The target is UPF0102 protein CTC_01256 from Clostridium tetani.

Target sequence: MNSYNKQIGNIGEAVAENYLIQNGYIILDRNFSCRVGEIDIIGKDGDIISFLEVKSRYGNLYGSPGESVNFAKQYKIYKTAQLYILKKKLNRFYFRFDVIEIIFNNYNDDYSIRLIKDAFQL

Starting minibinder sequence: MEEGTKRAEVGNTVVIFNYVIDVESEKANVRADTYRRVDGVETLDEEQDRILTNPSRYDVGRVFRTRGDLVAYFRREVLKFLDEVLEEAEDEQ

A model of the two together, with the target as the first chain:
């Protein structure tokens, strides 16, 4: 396992969690996993249960929105979310799939965060 | 500390900008909340933050900046961010 990739992912997830809390989310769970997949952050945005994919990388802060979550990944997140909802008895709530993208500048401590609500639907 | 707010509209997209330039900490934060208007209802679609630091601390070839130069740099970067967000909104039209 590449420890640099794991370390970058962990830093991104910590940054994402703090950002979500600052923007009014309540964090319900982190790194929820099962046989079918995993979800990076599960939170509550008002009355909506948000299943969040965290994407972090080094790169140019200028430019287009982050890459879409591919269909195979979306499907795994969806199946994992269904199990979470069942396990935690959350079927009364509305839910949504969000993406949060964090780009760390290669050359300084600058970074950008983009929270995309309802980023995909299955 | 310098701060400001701006509202901009591109078609059915409304963006509310907020920025803070904190010379003491040598950082700036600029935020865009992007809403989409449908039948008069504005729904928040996206939230973006860009956190900027003093480039002199990390760029060996960059000339050291005075406080005034640093503020001017952050103002330029804020305007660049505004332009990027509005260009993205225009492209989505």
């Amino acid at each position: 396992m590449n420890s640099y990739n794991k370390q970058i992912g962990n830093i991104g997830e910590a940054v994402a969690e703090n950002y979500l809390i600052q923007n009014g989310y309540i964090i319900l769970d982190r790194n929820f996993s099962c046989r079918v997949g995993e979800i990076d952050i599960i939170g509550k945005d008002g009355d909506i249960i948000s299943f969040l994919e965290v994407k972090s990388r080094y790169g140019n802060l200028y430019g287009s929105p982050g890459e879409s979550v591919n269909f195979a990944k979306q499907y795994k997140i969806y199946k994992t979310a269904q199990l979470y909802i069942l396990k935690k008895k959350l079927n009364r709530f509305y839910f949504r799939f969000d993406v949060i993208e964090i780009i760390f500048n290669n050359y300084n401590d600058d970074y950008s965060i983009r929270l995309i609500k309802d980023a995909f639907q299955l | 500390m310098e701060e400001g707010t701006k509202r901009a509209e591109v078609g059915n997209t409304v963006v509310i900008f907020n920025y803070v330039i904190d010379v003491e900490s040598e950082k700036a934060n600029v935020r865009a909340d992007t809403y989409r208007r449908v039948d008069g209802v504005e729904t928040l679609d996206e939230e973006q933050d860009r956190i900027l630091t003093n480039p002199s601390r990390y760029d060996v070839g960059r000339v050291f900046r005075t406080r005034g130069d640093l503020v001017a740099y952050f103002r330029r970067e804020v305007l660049k961010f505004l332009d990027e967000v509005l260009e993205e909104a225009e492209d989505e039209q």

All structures and effects on binding here are computed rather than measured, with each verdict resting on how a structure prediction model rates the interface.

Q: What happens on mutating the binder's arginine 31 to histidine and tyrosine 58 to lysine?

A: The candidate is far inferior by the score, so the start remains the working design. Originally, Arg31 hydrogen-bonds to target Asn23, while Tyr58 rests against target Tyr107, Asn108 and Asp109 and hydrogen-bonds to the last. The candidate cannot be placed reliably, and neither mutation can be blamed alone.

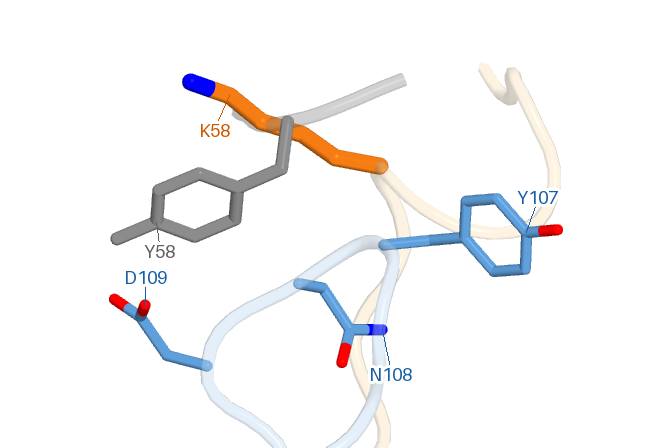
Tyrosine 58 to lysine is overlaid on the earlier pose, with the old side chain gray, the new one orange, and target Tyr107, Asn108 and Asp109 blue. Dashes in these pictures mark polar contacts in a single prediction; the text follows the consensus of the predictions, so the two can differ.

Q: How does glutamate 47 to isoleucine, in the binder's fourth strand, fare?

A: It is far superior by the score and becomes the working design. Ile47 keeps the backbone hydrogen bond and packing with target Leu115 but gives up a salt bridge to target Lys117, and binder Tyr58 stops packing against target Asp109. A branched, nonpolar side chain probably suits both the strand and the neighbouring leucine.

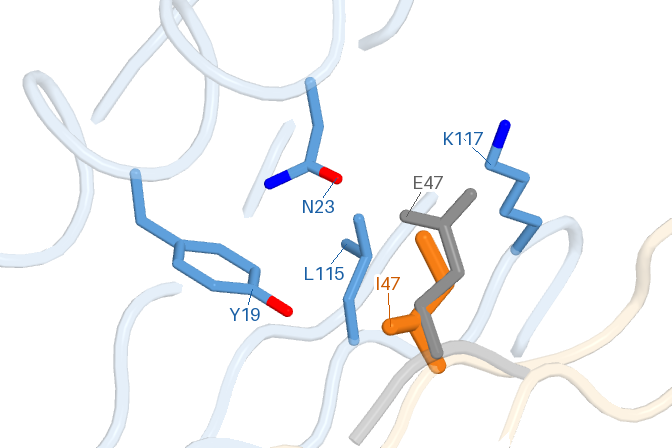
Glutamate 47 to isoleucine is shown with target Tyr19, Asn23, Leu115 and Lys117.

Q: What about isoleucine 47 to glutamine?

A: By the score, this is inferior. Gln47 retains both interactions with target Leu115 and adds a hydrogen bond to target Asn23, which suggests that nonpolar character is worth more here than an extra polar contact.

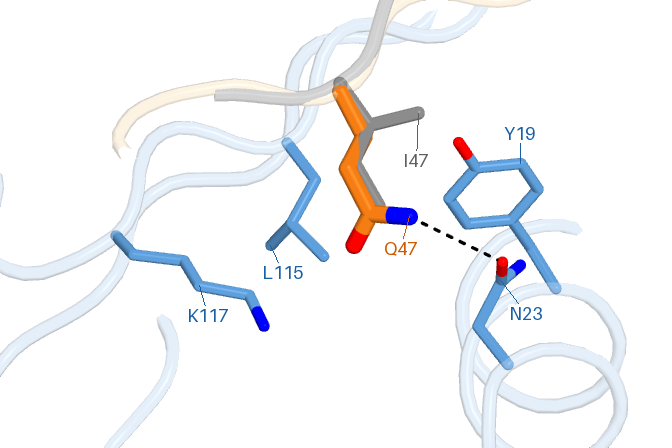
Isoleucine 47 to glutamine is shown near target Asn23 and Leu115.

Q: What follows from arginine 31 to tyrosine, in the binder's third strand, with glutamate 88 to arginine, in its helix?

A: The pair is far inferior by the score. Arg31 had hydrogen-bonded to target Asn23, and Glu88 had formed a salt bridge with target Arg114. Repulsion between Arg88 and that arginine is plausible, but there is no dependable pose to confirm it.

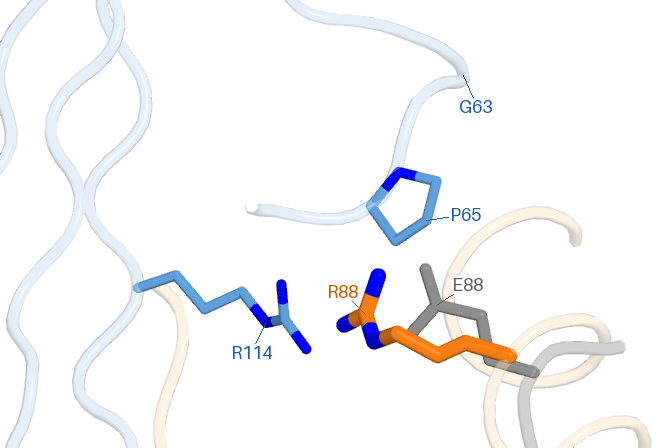
Glutamate 88 to arginine appears with target Gly63, Pro65 and Arg114.

Q: How does isoleucine 51 to aspartate, in the fourth strand, compare?

A: It is inferior by a wide margin in the score. Ile51 lies against target Tyr111 and shares a backbone hydrogen bond with it, whereas the candidate's placement is uncertain. Aspartate, charged and a poor strand former, may unsettle this pairing.

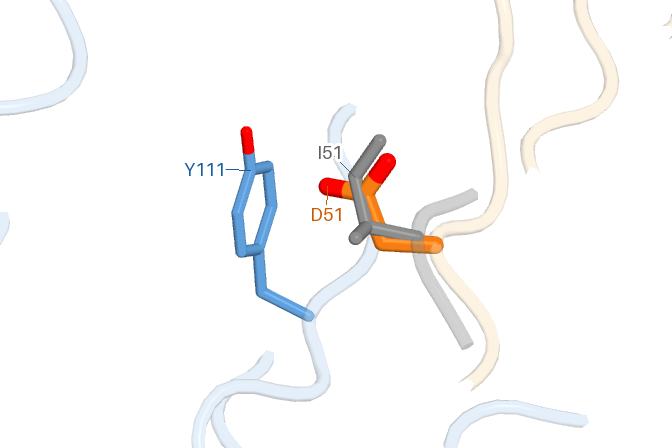
Isoleucine 51 to aspartate is overlaid on the earlier pose beside target Tyr111.

Q: What comes of isoleucine 47 to leucine with lysine 80 to phenylalanine?

A: The score is about level, and the working design stands. Leu47 keeps the interactions with target Leu115 and also reaches target Tyr19 and Asn23. In the helix, Phe80 meets target Tyr62 as lysine did. The added contacts bring no evident net gain.

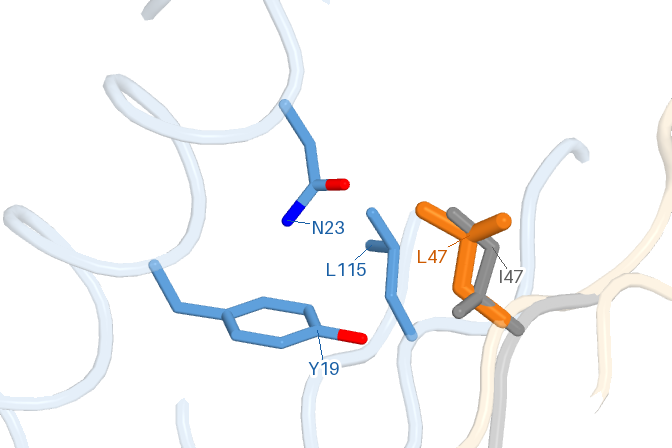
Isoleucine 47 to leucine is shown with target Tyr19, Asn23 and Leu115.

Q: And glutamate 46 to tryptophan with glutamate 77 to valine?

A: This candidate is inferior by the score. On the strand, Trp46 still touches target Ile116 but loses the packing and salt bridge with target Arg114. On the helix, Val77 only grazes target Tyr62, to which Glu77 hydrogen-bonded. Either loss could matter.

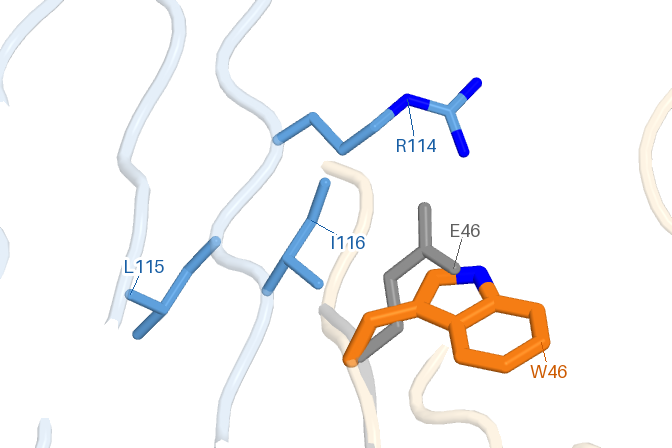
Glutamate 46 to tryptophan appears beside target Arg114, Leu115 and Ile116.

Q: What do glutamate 46 to isoleucine and aspartate 49 to tryptophan do together?

A: They leave the candidate far inferior by the score. Ile46 keeps target Ile116 but lets go of target Arg114. Trp49 holds the backbone bond to target Ile113 and spreads over target Tyr19, Asn23, Ile113 and Leu115, yet lacks aspartate's hydrogen bond to Tyr19. Broader packing apparently cannot replace the polar links.

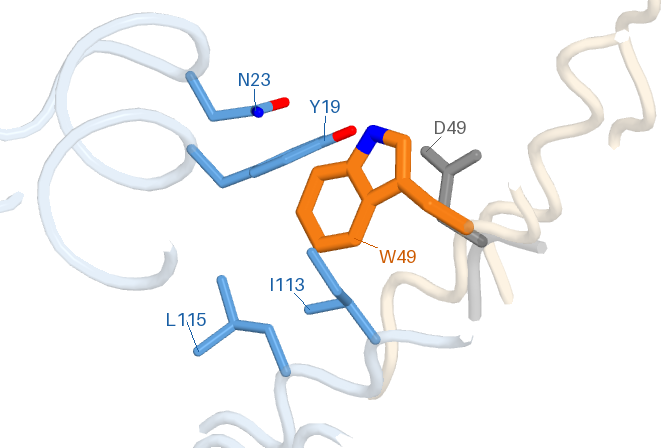
Aspartate 49 to tryptophan is shown with target Tyr19, Asn23, Ile113 and Leu115.

Q: How about arginine 31 to methionine with glutamate 46 to leucine?

A: The score marks it as inferior. Met31 loses the hydrogen bond to target Asn23. Leu46 still lies against target Arg114 and Ile116, without the salt bridge, and binder Ile47 gains contact with target Tyr19. With packing preserved, one or both polar losses are the likely cost.

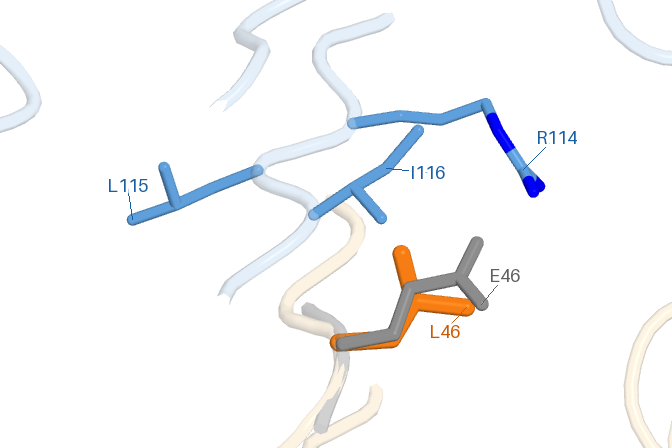
Glutamate 46 to leucine appears beside target Arg114, Leu115 and Ile116.

Q: What if isoleucine 47 to glutamine is combined with isoleucine 51 to aspartate?

A: The combination is far inferior by the score. The isoleucines had paired with target Leu115 and Tyr111, respectively, and no trustworthy pose emerges without them. This fits the large setback from Asp51 alone.

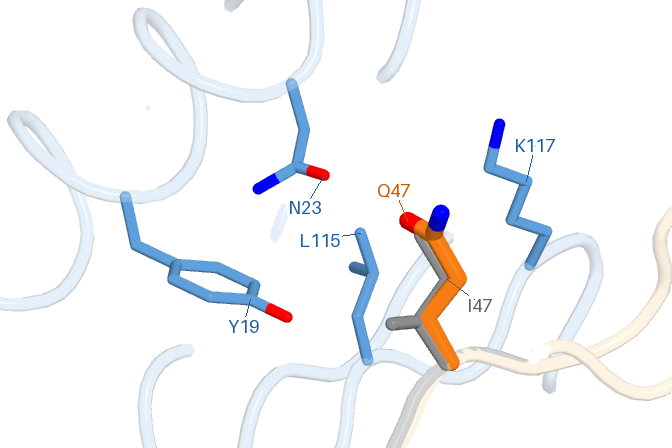
Isoleucine 47 to glutamine is overlaid on the earlier pose near target Asn23 and Leu115.

Q: What about aspartate 45 to valine with glutamine 48 to leucine, both in the fourth strand?

A: Superior by the score, this becomes the working design. Val45 keeps the backbone bond to target Lys117. Leu48 rests against target Arg114 without glutamine's hydrogen bond, and binder Arg50 gains a hydrogen bond to target Ser112. Valine's preference for strands or leucine's fit along the arginine's carbon chain may help, but their effects cannot be separated.

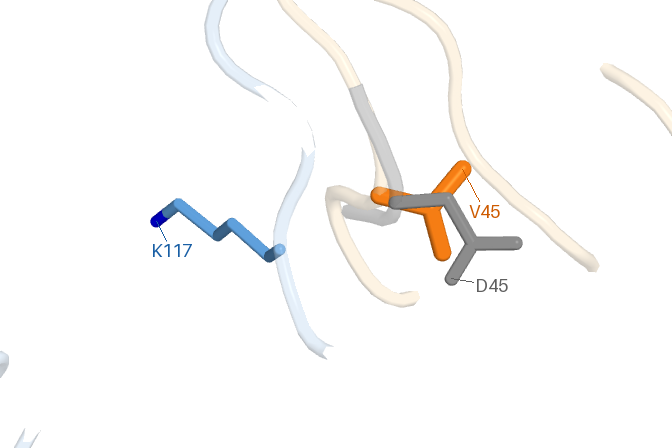
Aspartate 45 to valine is shown beside target Lys117.

Q: How does isoleucine 47 to glutamine fare alongside leucine 48 to arginine?

A: By the score, it is far inferior. Gln47 hydrogen-bonds to target Asn23 but keeps only its backbone bond with target Leu115. Arg48 still touches target Arg114, now bringing like charges together, which probably adds to the cost of Gln47. Binder Glu46 also loses target Ile116, and binder Arg50 loses target Ser112.

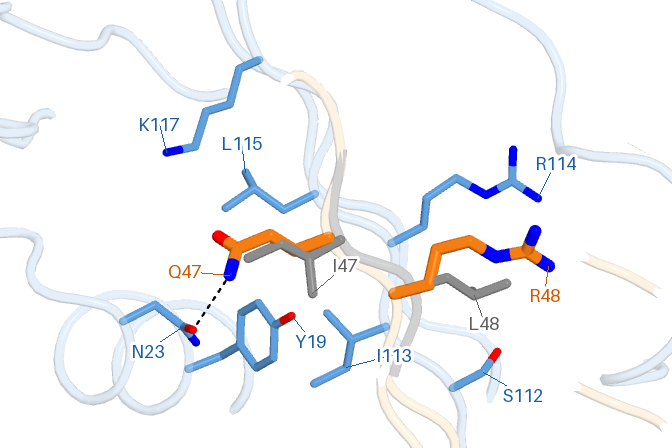
Isoleucine 47 to glutamine and leucine 48 to arginine appear with target Asn23, Arg114 and Leu115.

Q: What does isoleucine 51 to histidine do?

A: It roughly ties by the score and is not carried forward. His51 preserves the backbone bond and packing with target Tyr111, though binder Arg50 loses its hydrogen bond to target Ser112. The position seems to tolerate another side chain able to lie against the ring.

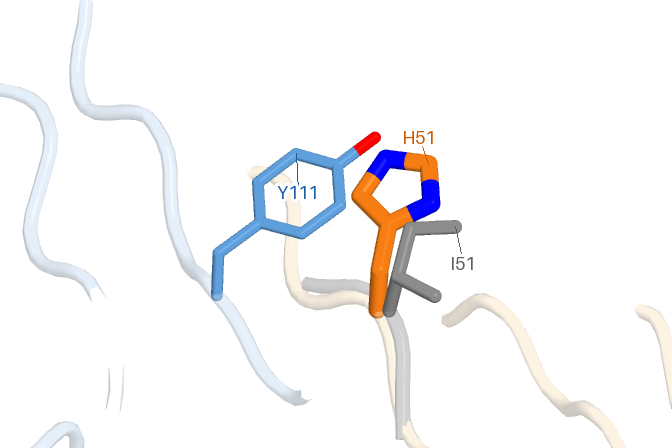
Isoleucine 51 to histidine is shown beside target Tyr111.

Q: What follows from glutamate 84 to isoleucine and glutamate 88 to leucine, both in the helix?

A: The result is far inferior by the score. Ile84 settles against target Tyr62, which Glu84 only brushed, while Leu88 makes no lasting contact. Losing the salt bridge from Glu88 to target Arg114 is a plausible cause, though it is not isolated here.

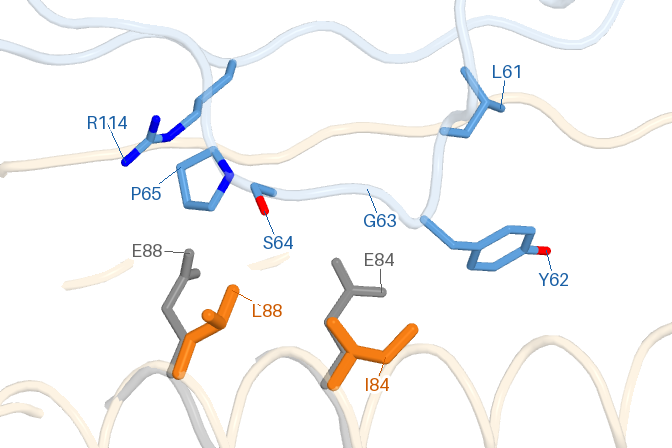
Glutamate 84 to isoleucine and glutamate 88 to leucine appear with target Tyr62, Pro65 and Arg114.

Q: And arginine 50 to glutamate with glutamate 88 to aspartate?

A: This pair is inferior by the score. Arg50 had touched target Leu61, Tyr62 and Ser112, hydrogen-bonding to the serine and the leucine's backbone; Glu50 retains only the packing with Ser112. Asp88 keeps its charge but loses the bridge to target Arg114, perhaps because it is too short.

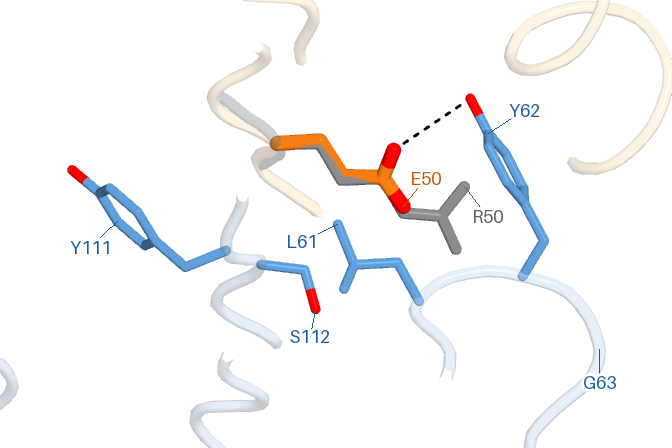
Arginine 50 to glutamate is shown with target Leu61, Tyr62 and Ser112.

Q: How does glutamate 88 to lysine compare?

A: It is inferior by the score. The salt bridge to target Arg114 gives way to two positive charges close together. As a single mutation, it supports the inference that this charge pairing matters.

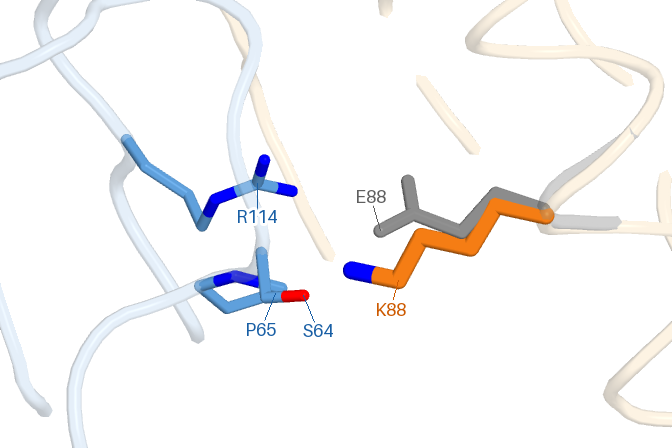
Glutamate 88 to lysine appears near target Ser64, Pro65 and Arg114.

Q: What comes of isoleucine 47 to glutamate with aspartate 49 to glutamate?

A: The score places it as inferior. Glu47 keeps target Leu115, regains the bridge to target Lys117 and hydrogen-bonds to target Tyr19, while Glu49 still touches Tyr19 but loses its hydrogen bond to it. Elsewhere, binder Arg31 bonds to Tyr19, binder Glu84 meets target Tyr62, and binder Arg50 loses its bond to target Ser112. The new contacts apparently fail to offset the losses.

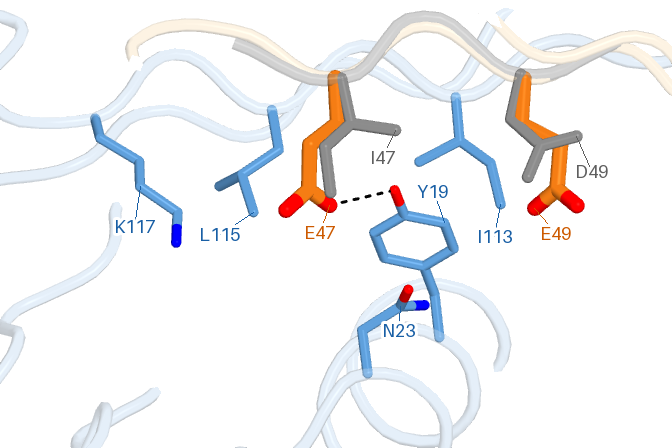
Isoleucine 47 to glutamate and aspartate 49 to glutamate appear with target Tyr19, Leu115 and Lys117.

Q: What about aspartate 59 to asparagine, in a binder loop?

A: The score is essentially unchanged, and the mutation is not kept. Neither side chain has a consistent target contact, which probably explains the tie.

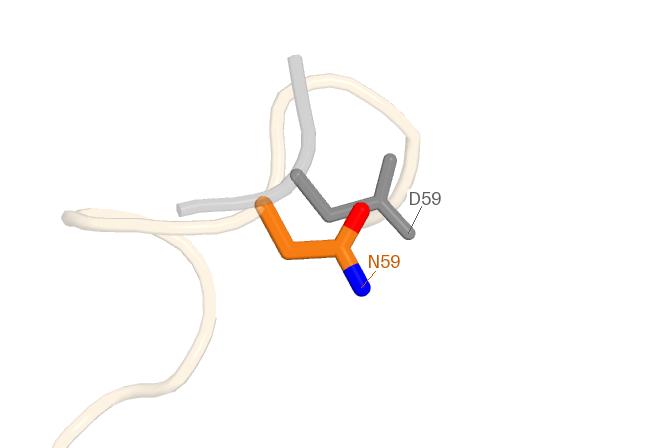
Aspartate 59 to asparagine is shown with no target residue close enough to draw.

The best design carries aspartate 45 to valine, glutamate 47 to isoleucine and glutamine 48 to leucine. It is far superior to the start by the score, and its interface is predicted with confidence.

Final sequence: MEEGTKRAEVGNTVVIFNYVIDVESEKANVRADTYRRVDGVETLVEILDRILTNPSRYDVGRVFRTRGDLVAYFRREVLKFLDEVLEEAEDEQ

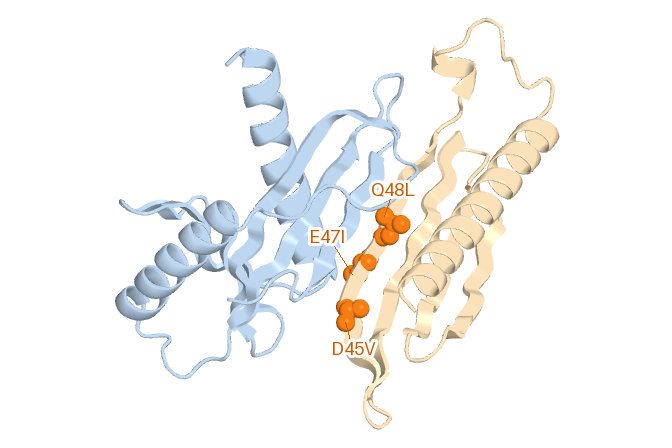
The whole final complex shows the target in pale blue and the binder in pale orange, with side chains that differ from the start as orange spheres.

The predictions favor a binder strand whose positions 45, 47, 49 and 51 pair through the backbone with target Lys117, Leu115, Ile113 and Tyr111. They prefer isoleucine or possibly leucine at 47, Val45 together with Leu48, and isoleucine or histidine at 51.

Around that strand pairing, they favor keeping the binder's polar links: Glu46 and Glu88 to target Arg114, Asp49 to target Tyr19, Arg31 to target Asn23, Arg50 to target Leu61 and Ser112, and Glu77 to target Tyr62. Apart from Glu88, the evidence for these comes from paired mutations, as it does for binder Tyr58 against the target loop. The predictions disfavor positive charge near target Arg114, aspartate at binder position 51, glutamate or glutamine at 47, and trading those polar links for nonpolar bulk.